Changing a nanobody against bacterial adenylate kinase

The starting design was a 125-residue nanobody directed at bacterial adenylate kinase, an enzyme that transfers phosphate between adenine nucleotides. All structures and outcomes here were computed, with effects on binding inferred from models of the complex rather than measured.

Target sequence: MRDARIHVVGASSSGTTTLGGALAERLACLHLDTDTFFWEATDPPFTTKRPVEERIDLMEAQMAGRRSWVISGSLISWGDVFIPRFDLVVFLHVPPEVRLERLMRRERERYGAAIEPGGVMHEAHLAFIQWARGYDQAGFPGRSLERHRDWLANLTCPVLEIDGTPRLDESVERVLASAG

Starting nanobody: QVQLQESGGGLVQAGGSLRLSCAASGRTFSYYSMGWFRQAPGKEREFVAAIASITGITKYVDSVKGRFTISRDNSKNTVYLEMNSLKPEDTAVYYCGASLLTSNGSNFRSLVEYWGQGTQVTVSS

Backbone model:
Amino acid sequence: MRDARIHVVGASSSGTTTLGGALAERLACLHLDTDTFFWEATDPPFTTKRPVEERIDLMEAQMAGRRSWVISGSLISWGDVFIPRFDLVVFLHVPPEVRLERLMRRERERYGAAIEPGGVMHEAHLAFIQWARGYDQAGFPGRSLERHRDWLANLTCPVLEIDGTPRLDESVERVLASAG
Amino acid sequence: QVQLQESGGGLVQAGGSLRLSCAASGRTFSYYSMGWFRQAPGKEREFVAAIASITGITKYVDSVKGRFTISRDNSKNTVYLEMNSLKPEDTAVYYCGASLLTSNGSNFRSLVEYWGQGTQVTVSS
């Protein structure tokens, strides 16, 4: 039995949760998605940030006694305490056009007419899309490619970088080969 | 499989410059993180510099920082090492290496899957 402690990171809507889930299924291990810990469970969801210490405590409680797990999502600015535990980090890069198209589709599916011009969420939608465009911009103060590159540069474990692969099963096999 | 071919070595006076090239053939070059290593007579092969496949993150051994620059050109399937302000202690056979993974310095050495044949660099005082 190989121990595998894997972190999958990338921009919002780059597919990190999907890849992380598939890996955890193949490895028969725990899947931890950082959004589950970052946000409090509210209605509507994804609106109230959980305090950092609580995020860490909840993740540690689920990891306790486990030799293998997959974390998907960003740990920047709050989860550096987990870095010494990684066996492999996977950086998943998706071109900006594809990422933004996925975000826009997800917004339409969630909110429908409310995000169209004249809808009650139209301004919030535009602000979110503009924020999401910032990932690839130099100097962007939020989550950004620049911040992910800086974070990755300080890791001591192996890093696998995957560029724009359309096939999930190919990405899974590349990760599994690298984790052995 | 990947085949690697170094070129650009030679004899140069201290303080001089050289540019090494490593041409790759076979599998898709853009998937690979690339590195340069060197081996002086009677010594272990040591890490010099590396460049990541997608992020382009570069890393250098301390003794070459500010003097050497690694770069890559995916359209030519080539990685380069620009060596400036050369010193006699830079004398070695320089090898390029390729890996699907990247890591810090000495850890990257153990990840290399494919090696080139090497090119001699000799720096005279």

Residues were numbered sequentially along each chain, not by an antibody scheme. The nanobody sat against a target strand running from Val159 to Asp163 and the helices and loop beside it. In CDR2, Ile54 packed on target His93 and Glu161 through Asp163. Thr55 packed on target Phe91, Arg149 and Glu161 and hydrogen-bonded to the latter two, while Ile57 lay against the helix carrying Arg149. In CDR3, Leu101 rested on target Leu160 and Ser178, Thr102 paired backbones with target Val159, and Ser103 and Asn107 hydrogen-bonded to the backbone of target Thr156. Each candidate was made from the best design so far, called the parent, and compared with it.

After Ala52→Gly and Leu101→Val, the nanobody was predicted to lose affinity. Ala52 had only grazed target Glu161, whereas Leu101 had packed on target Leu160 and Ser178. The candidate could not be placed reliably on the target. A shorter valine may have failed to reach that patch, or glycine may have loosened CDR2, but the effects were not separable. The parent was kept.

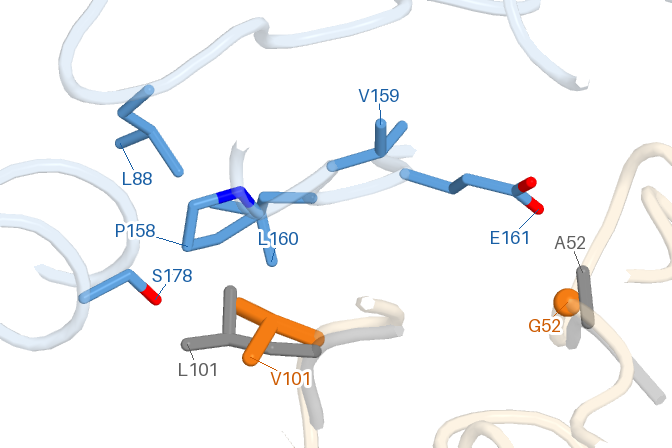
Leu101→Val and Ala52→Gly near target Leu160, Glu161 and Ser178, with old side chains gray, new ones orange and target residues blue. In every panel, a dashed line is a polar contact in that particular model; the text follows the consensus of the predictions, so the two can differ.

Taken together, Ser53→Ala, Ile54→Ala and Ser103→Gly were expected to make binding much weaker. No dependable binding pose emerged. Ser53 had contributed little contact, but the other changes removed most of the side chain that packed around target His93 and Ile162, along with the hydroxyl that bonded to target Thr156. Either loss could have mattered, and none of the changes was kept.

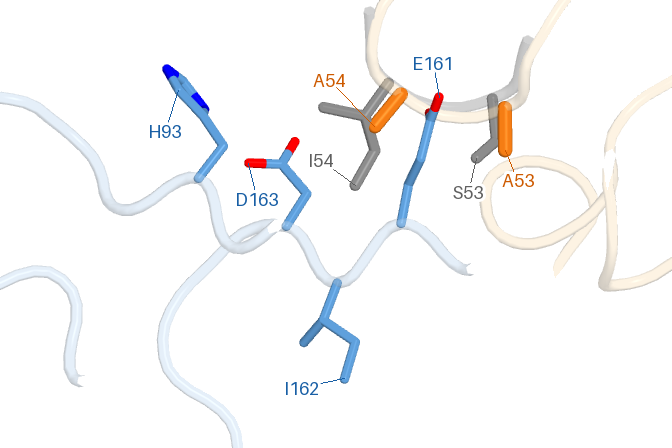
Ile54→Ala and Ser53→Ala beside target His93, Glu161, Ile162 and Asp163.

The candidate with Ile54→Asn and Asn104→Ile was predicted to bind far worse than the parent. Its position on the target was also unresolved. Asn104 had merely brushed target Ala153, Leu155 and Thr156, so suspicion fell on position 54, where a polar amide replaced a well-packed hydrocarbon. The pair was dropped without that inference being tested.

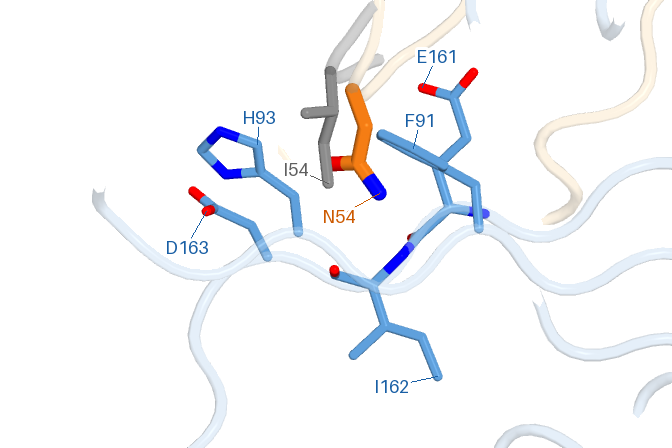
Ile54→Asn, laid onto the parent's pose, among target Phe91, His93, Glu161 and Ile162.

Against the parent, Tyr31→Trp, Leu100→Arg and Asn104→Tyr won on predicted binding by a wide margin. In CDR1, Trp31 packed on target Arg174, which the tyrosine had scarcely reached. Tyr104 packed on target Leu152, Ala153 and Val159 and hydrogen-bonded to Glu161, a good match for a ring tipped with a hydroxyl. Arg100, like the leucine, made only glancing contact, and Ile57 lost its packing on target Ala153. The aromatics offered the plainest explanation, although neither was tested alone. This candidate became the parent.

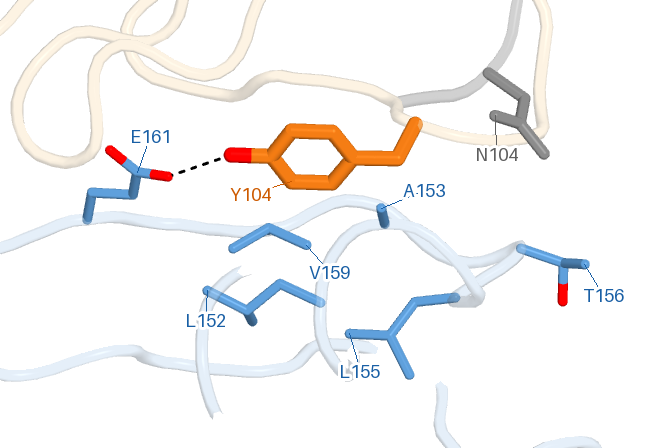
Asn104→Tyr beside target Leu152, Ala153, Val159 and Glu161.

With Thr102→Val and Tyr104→Asp, computed affinity roughly matched the parent's. Val102 kept the backbone bond to target Val159 and added packing on it, while Asp104 held no lasting contact. Elsewhere, Ile57 regained target Ala153, and Lys59 and Ser103 bonded to the backbones of target Leu155 and Thr156, respectively. These gains may have offset the missing ring. The parent stayed.

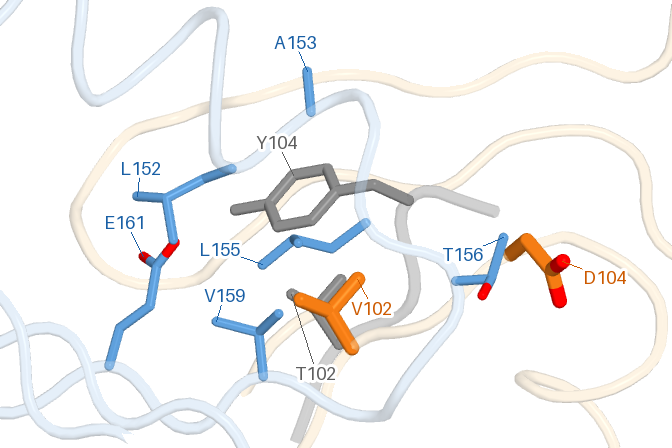
Thr102→Val and Tyr104→Asp near target Leu152, Ala153, Val159 and Glu161.

In terms of predicted binding, Thr55→Tyr with Tyr104→Val was a large step backward. The models gave no trustworthy pose. Thr55 had fitted against target Phe91, Arg149 and Glu161 with both packing and hydrogen bonds, and a tyrosine was plausibly too large there. Valine also lacked the reach and hydroxyl of Tyr104, so the blame could not be assigned to one change. Both were discarded.

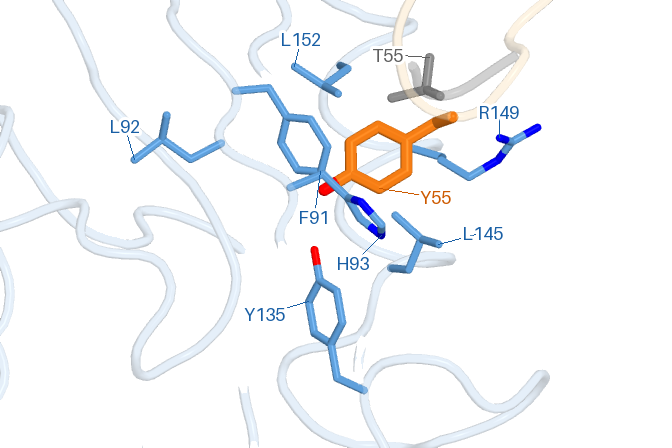
Thr55→Tyr, laid onto the parent's pose, among target Phe91, His93, Arg149 and Leu152.

After Ile57→Leu, Arg100→Leu and Ser110→Gly, the models showed a loss in affinity. Leu57 kept the packing on target Arg149 and added Ala153. Leu100 stayed at the fringe of the interface, and position 110 had no persistent contact before or after. The contacts did not explain the loss, and the parent was retained.

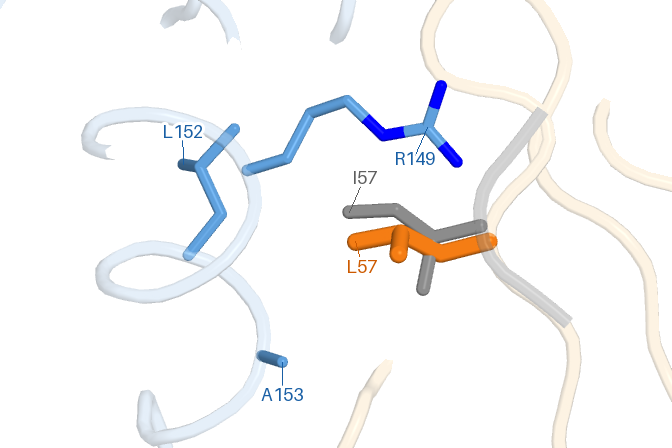
Ile57→Leu against target Arg149, Leu152 and Ala153.

Combined, Leu101→Tyr, Tyr104→Lys and Ser106→Tyr were predicted to bind less tightly than the parent. Tyr101 kept the leucine's contacts with target Pro158, Leu160 and Ser178, reached Leu88 and bonded to the Ser178 backbone. Lys104 gave up the tyrosine's contacts for packing on target Thr156 and a backbone bond to Leu155. Tyr106 only skimmed target Thr156. The new contacts apparently did not make up for what was disturbed, and the changes were set aside.

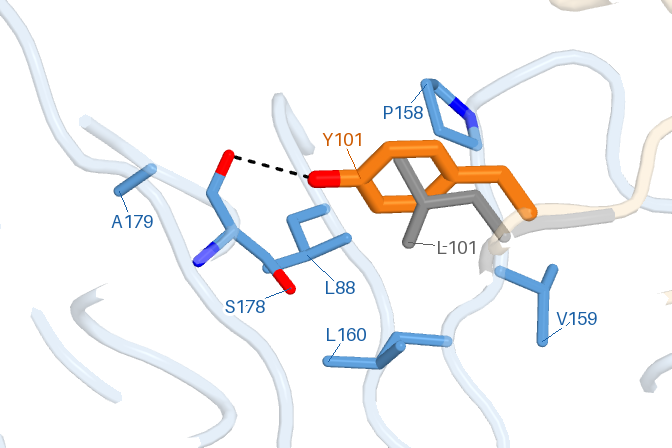
Leu101→Tyr beside target Leu88, Pro158, Leu160 and Ser178.

The Ser53→Tyr candidate was predicted to bind worse. The ring packed on target Glu161, which the serine had hardly met. That glutamate already took hydrogen bonds from the nanobody's Thr55 and Tyr104, so added bulk may have crowded it or shielded its charge from water. Ser53 stayed.

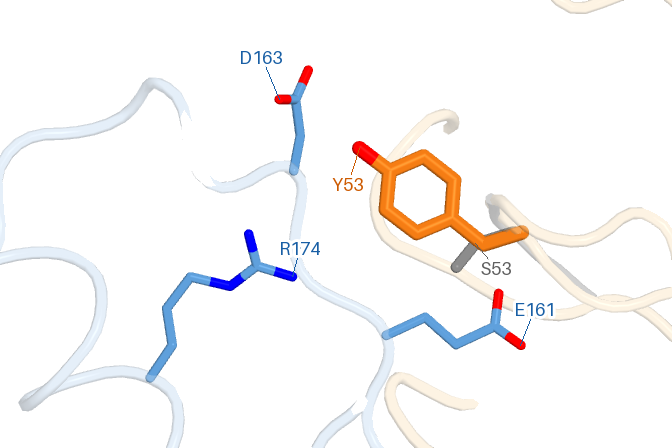
Ser53→Tyr near target Glu161, Asp163 and Arg174.

Against the parent, Ile57→Glu and Leu101→Phe lost on computed binding. Glu57 formed a salt bridge with target Arg149, and Phe101 extended the leucine's packing to target Leu88 and Val159. Trp31 and Thr102 also gained contacts. However, Thr55 lost its packing on target Phe91 and Arg149 and its backbone bond to Arg149. Unseating it may have cost more than the gains were worth. Neither change was kept.

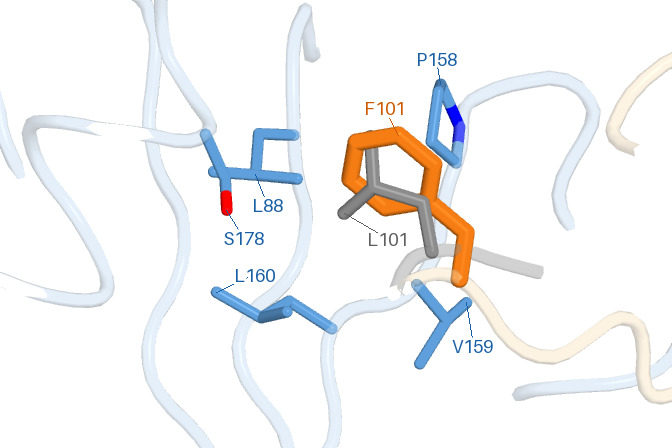
Leu101→Phe against target Leu88, Pro158, Val159, Leu160 and Ser178.

With Thr102→Phe, modelled affinity was about level with the parent's. The backbone bond to target Val159 persisted and the ring added no packing, suggesting that this position worked through its main chain. The parent was unchanged.

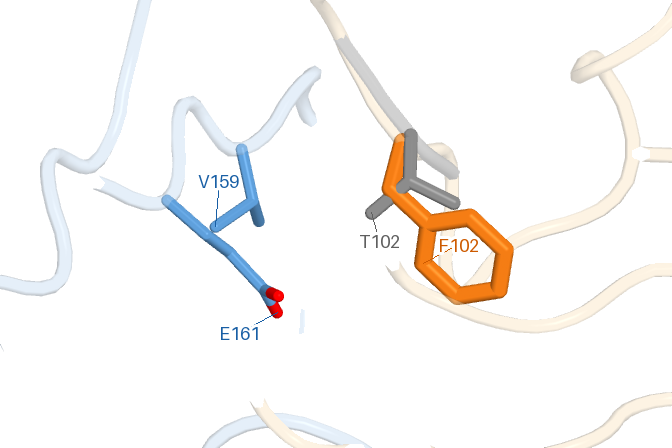
Thr102→Phe beside target Val159 and Glu161.

For binding, Ser53→His with Leu101→Met was a predicted setback. His53 packed on target Glu161 and bonded to its backbone. Met101 kept target Leu160 and Ser178 but exchanged Pro158 for Val159. Ser103 gained a bond to target Thr156, while Trp31 came off target Arg174. The result fitted the idea that bulk at 53 was unwelcome, though the methionine could have contributed. The pair was dropped.

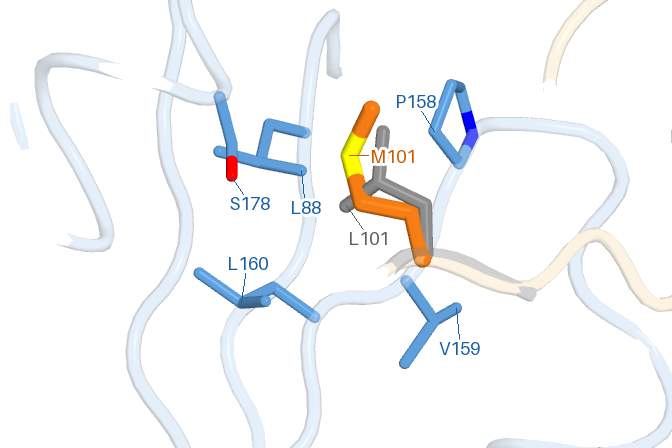
Leu101→Met near target Pro158, Val159, Leu160 and Ser178.

After Ile54→Val, Arg100→Pro and Tyr104→Ile, a steep fall in affinity was expected. The complex could not be modelled with confidence. Valine shortened the side chain that had packed on target His93 and Glu161, proline could have distorted CDR3, and isoleucine could not supply the tyrosine's hydrogen bond to target Glu161. Any of these might have been responsible, and the parent stood.

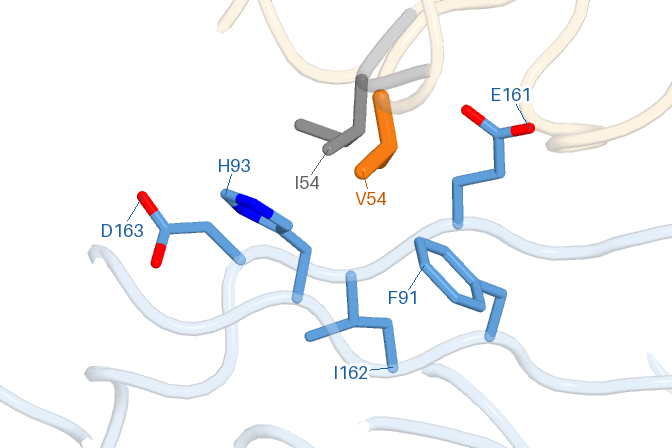
Ile54→Val, laid onto the parent's pose, among target Phe91, His93, Glu161 and Ile162.

Taken together, Gly56→Thr and Gly105→Lys were predicted to bind more tightly than the parent. Thr56, like the glycine, only brushed target Arg149. Lys105 packed along target Asn154, Leu155 and Thr156, where glycine had just grazed Leu155. Its long, flexible side chain was the likelier source of the gain, although replacing either glycine could also have stiffened a loop. Both changes went into the new parent.

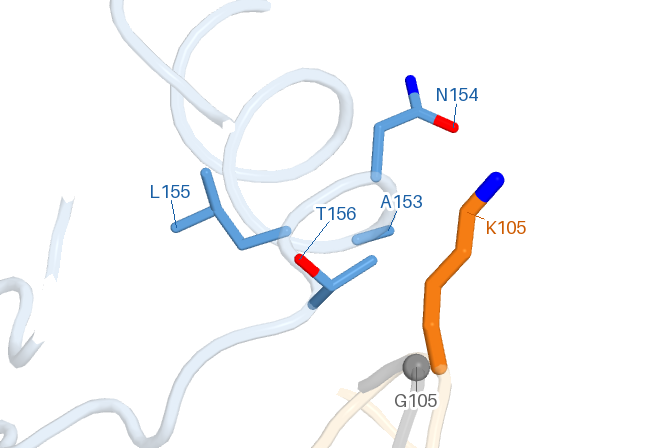
Gly105→Lys beside target Asn154, Leu155 and Thr156.

The Thr102→Leu candidate was expected to bind about as well as the parent. The backbone bond to target Val159 again survived, while Tyr104 lost its hydrogen bond to target Glu161 at no evident cost. Thr102 was retained.

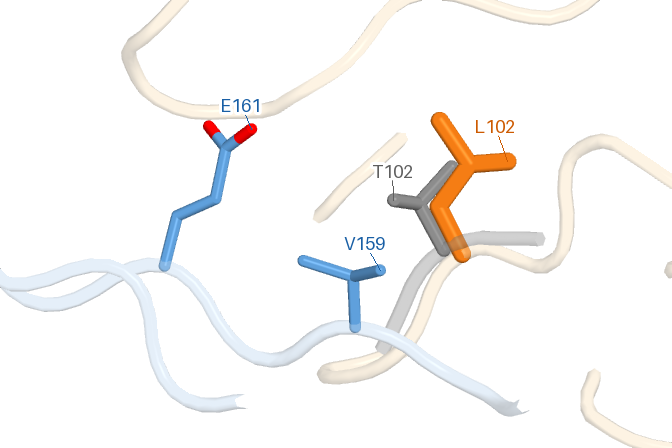
Thr102→Leu beside target Val159 and Glu161.

Against the parent, Arg100→Glu came out ahead on modelled binding. The arginine had made only marginal contact with target Val159, Leu160 and Ala177. The glutamate formed a salt bridge with target Arg174, replacing a like charge with an opposite one. Because this change came alone, the gain could be assigned to it, and the candidate became the parent.

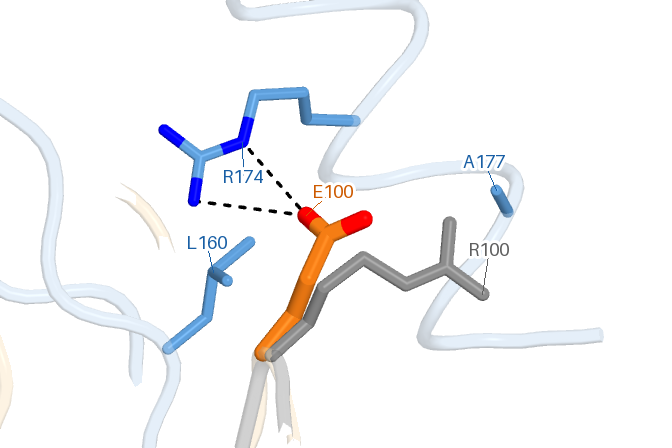
Arg100→Glu near target Leu160, Arg174 and Ala177.

With Glu100→Phe and Tyr104→Asp, computed affinity dropped sharply. Phe100 lost the salt bridge and barely reached target Arg174. Asp104 packed only on target Thr156, leaving the tyrosine's site. Trp31 also lost target Glu170, and Lys105 lost target Asn154, although Ile54 and Ile57 gained some packing. Asp104 had been tolerated earlier alongside Val102, so the lost salt bridge or the different context probably mattered. The parent was kept.

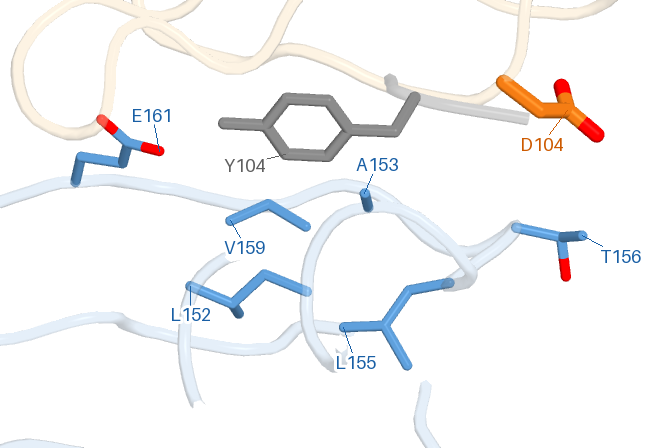
Tyr104→Asp near target Leu152, Ala153, Thr156, Val159 and Glu161.

The best design overall carried Tyr31→Trp, Gly56→Thr, Leu100→Glu, Asn104→Tyr and Gly105→Lys. Its interface was modelled with confidence, and it was predicted to bind far better than the start.

Final nanobody: QVQLQESGGGLVQAGGSLRLSCAASGRTFSWYSMGWFRQAPGKEREFVAAIASITTITKYVDSVKGRFTISRDNSKNTVYLEMNSLKPEDTAVYYCGASELTSYKSNFRSLVEYWGQGTQVTVSS

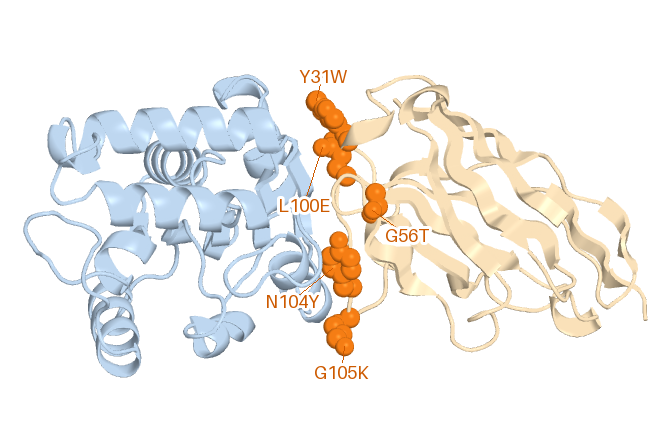
The final complex, with the target pale blue, the nanobody pale orange and the side chains that differ from the start as orange spheres.

The predictions favored a nanobody anchored on the target strand around Val159 and Glu161. In CDR2, that meant hydrophobic Ile54 against target His93 and small, polar Thr55 among target Phe91, Arg149 and Glu161. Every candidate that altered either lost its pose, though each carried other changes too. In CDR3, the models favored leucine at 101 on target Pro158, Leu160 and Ser178, and no candidate with a smaller or larger replacement did as well. Position 102 supplied a backbone bond to target Val159 and tolerated varied side chains.

Around that core, the best-supported preference was for an acidic residue at 100 facing target Arg174. With less certain individual credit, the predictions also favored tryptophan at 31 on target Glu170 and Arg174, tyrosine at 104 across target Leu152, Ala153 and Val159, and lysine at 105 along target Asn154 to Thr156. They argued against bulk at 53 or 55, a smaller or polar residue at 54, a positive charge at 100, and new contacts gained at the expense of Thr55.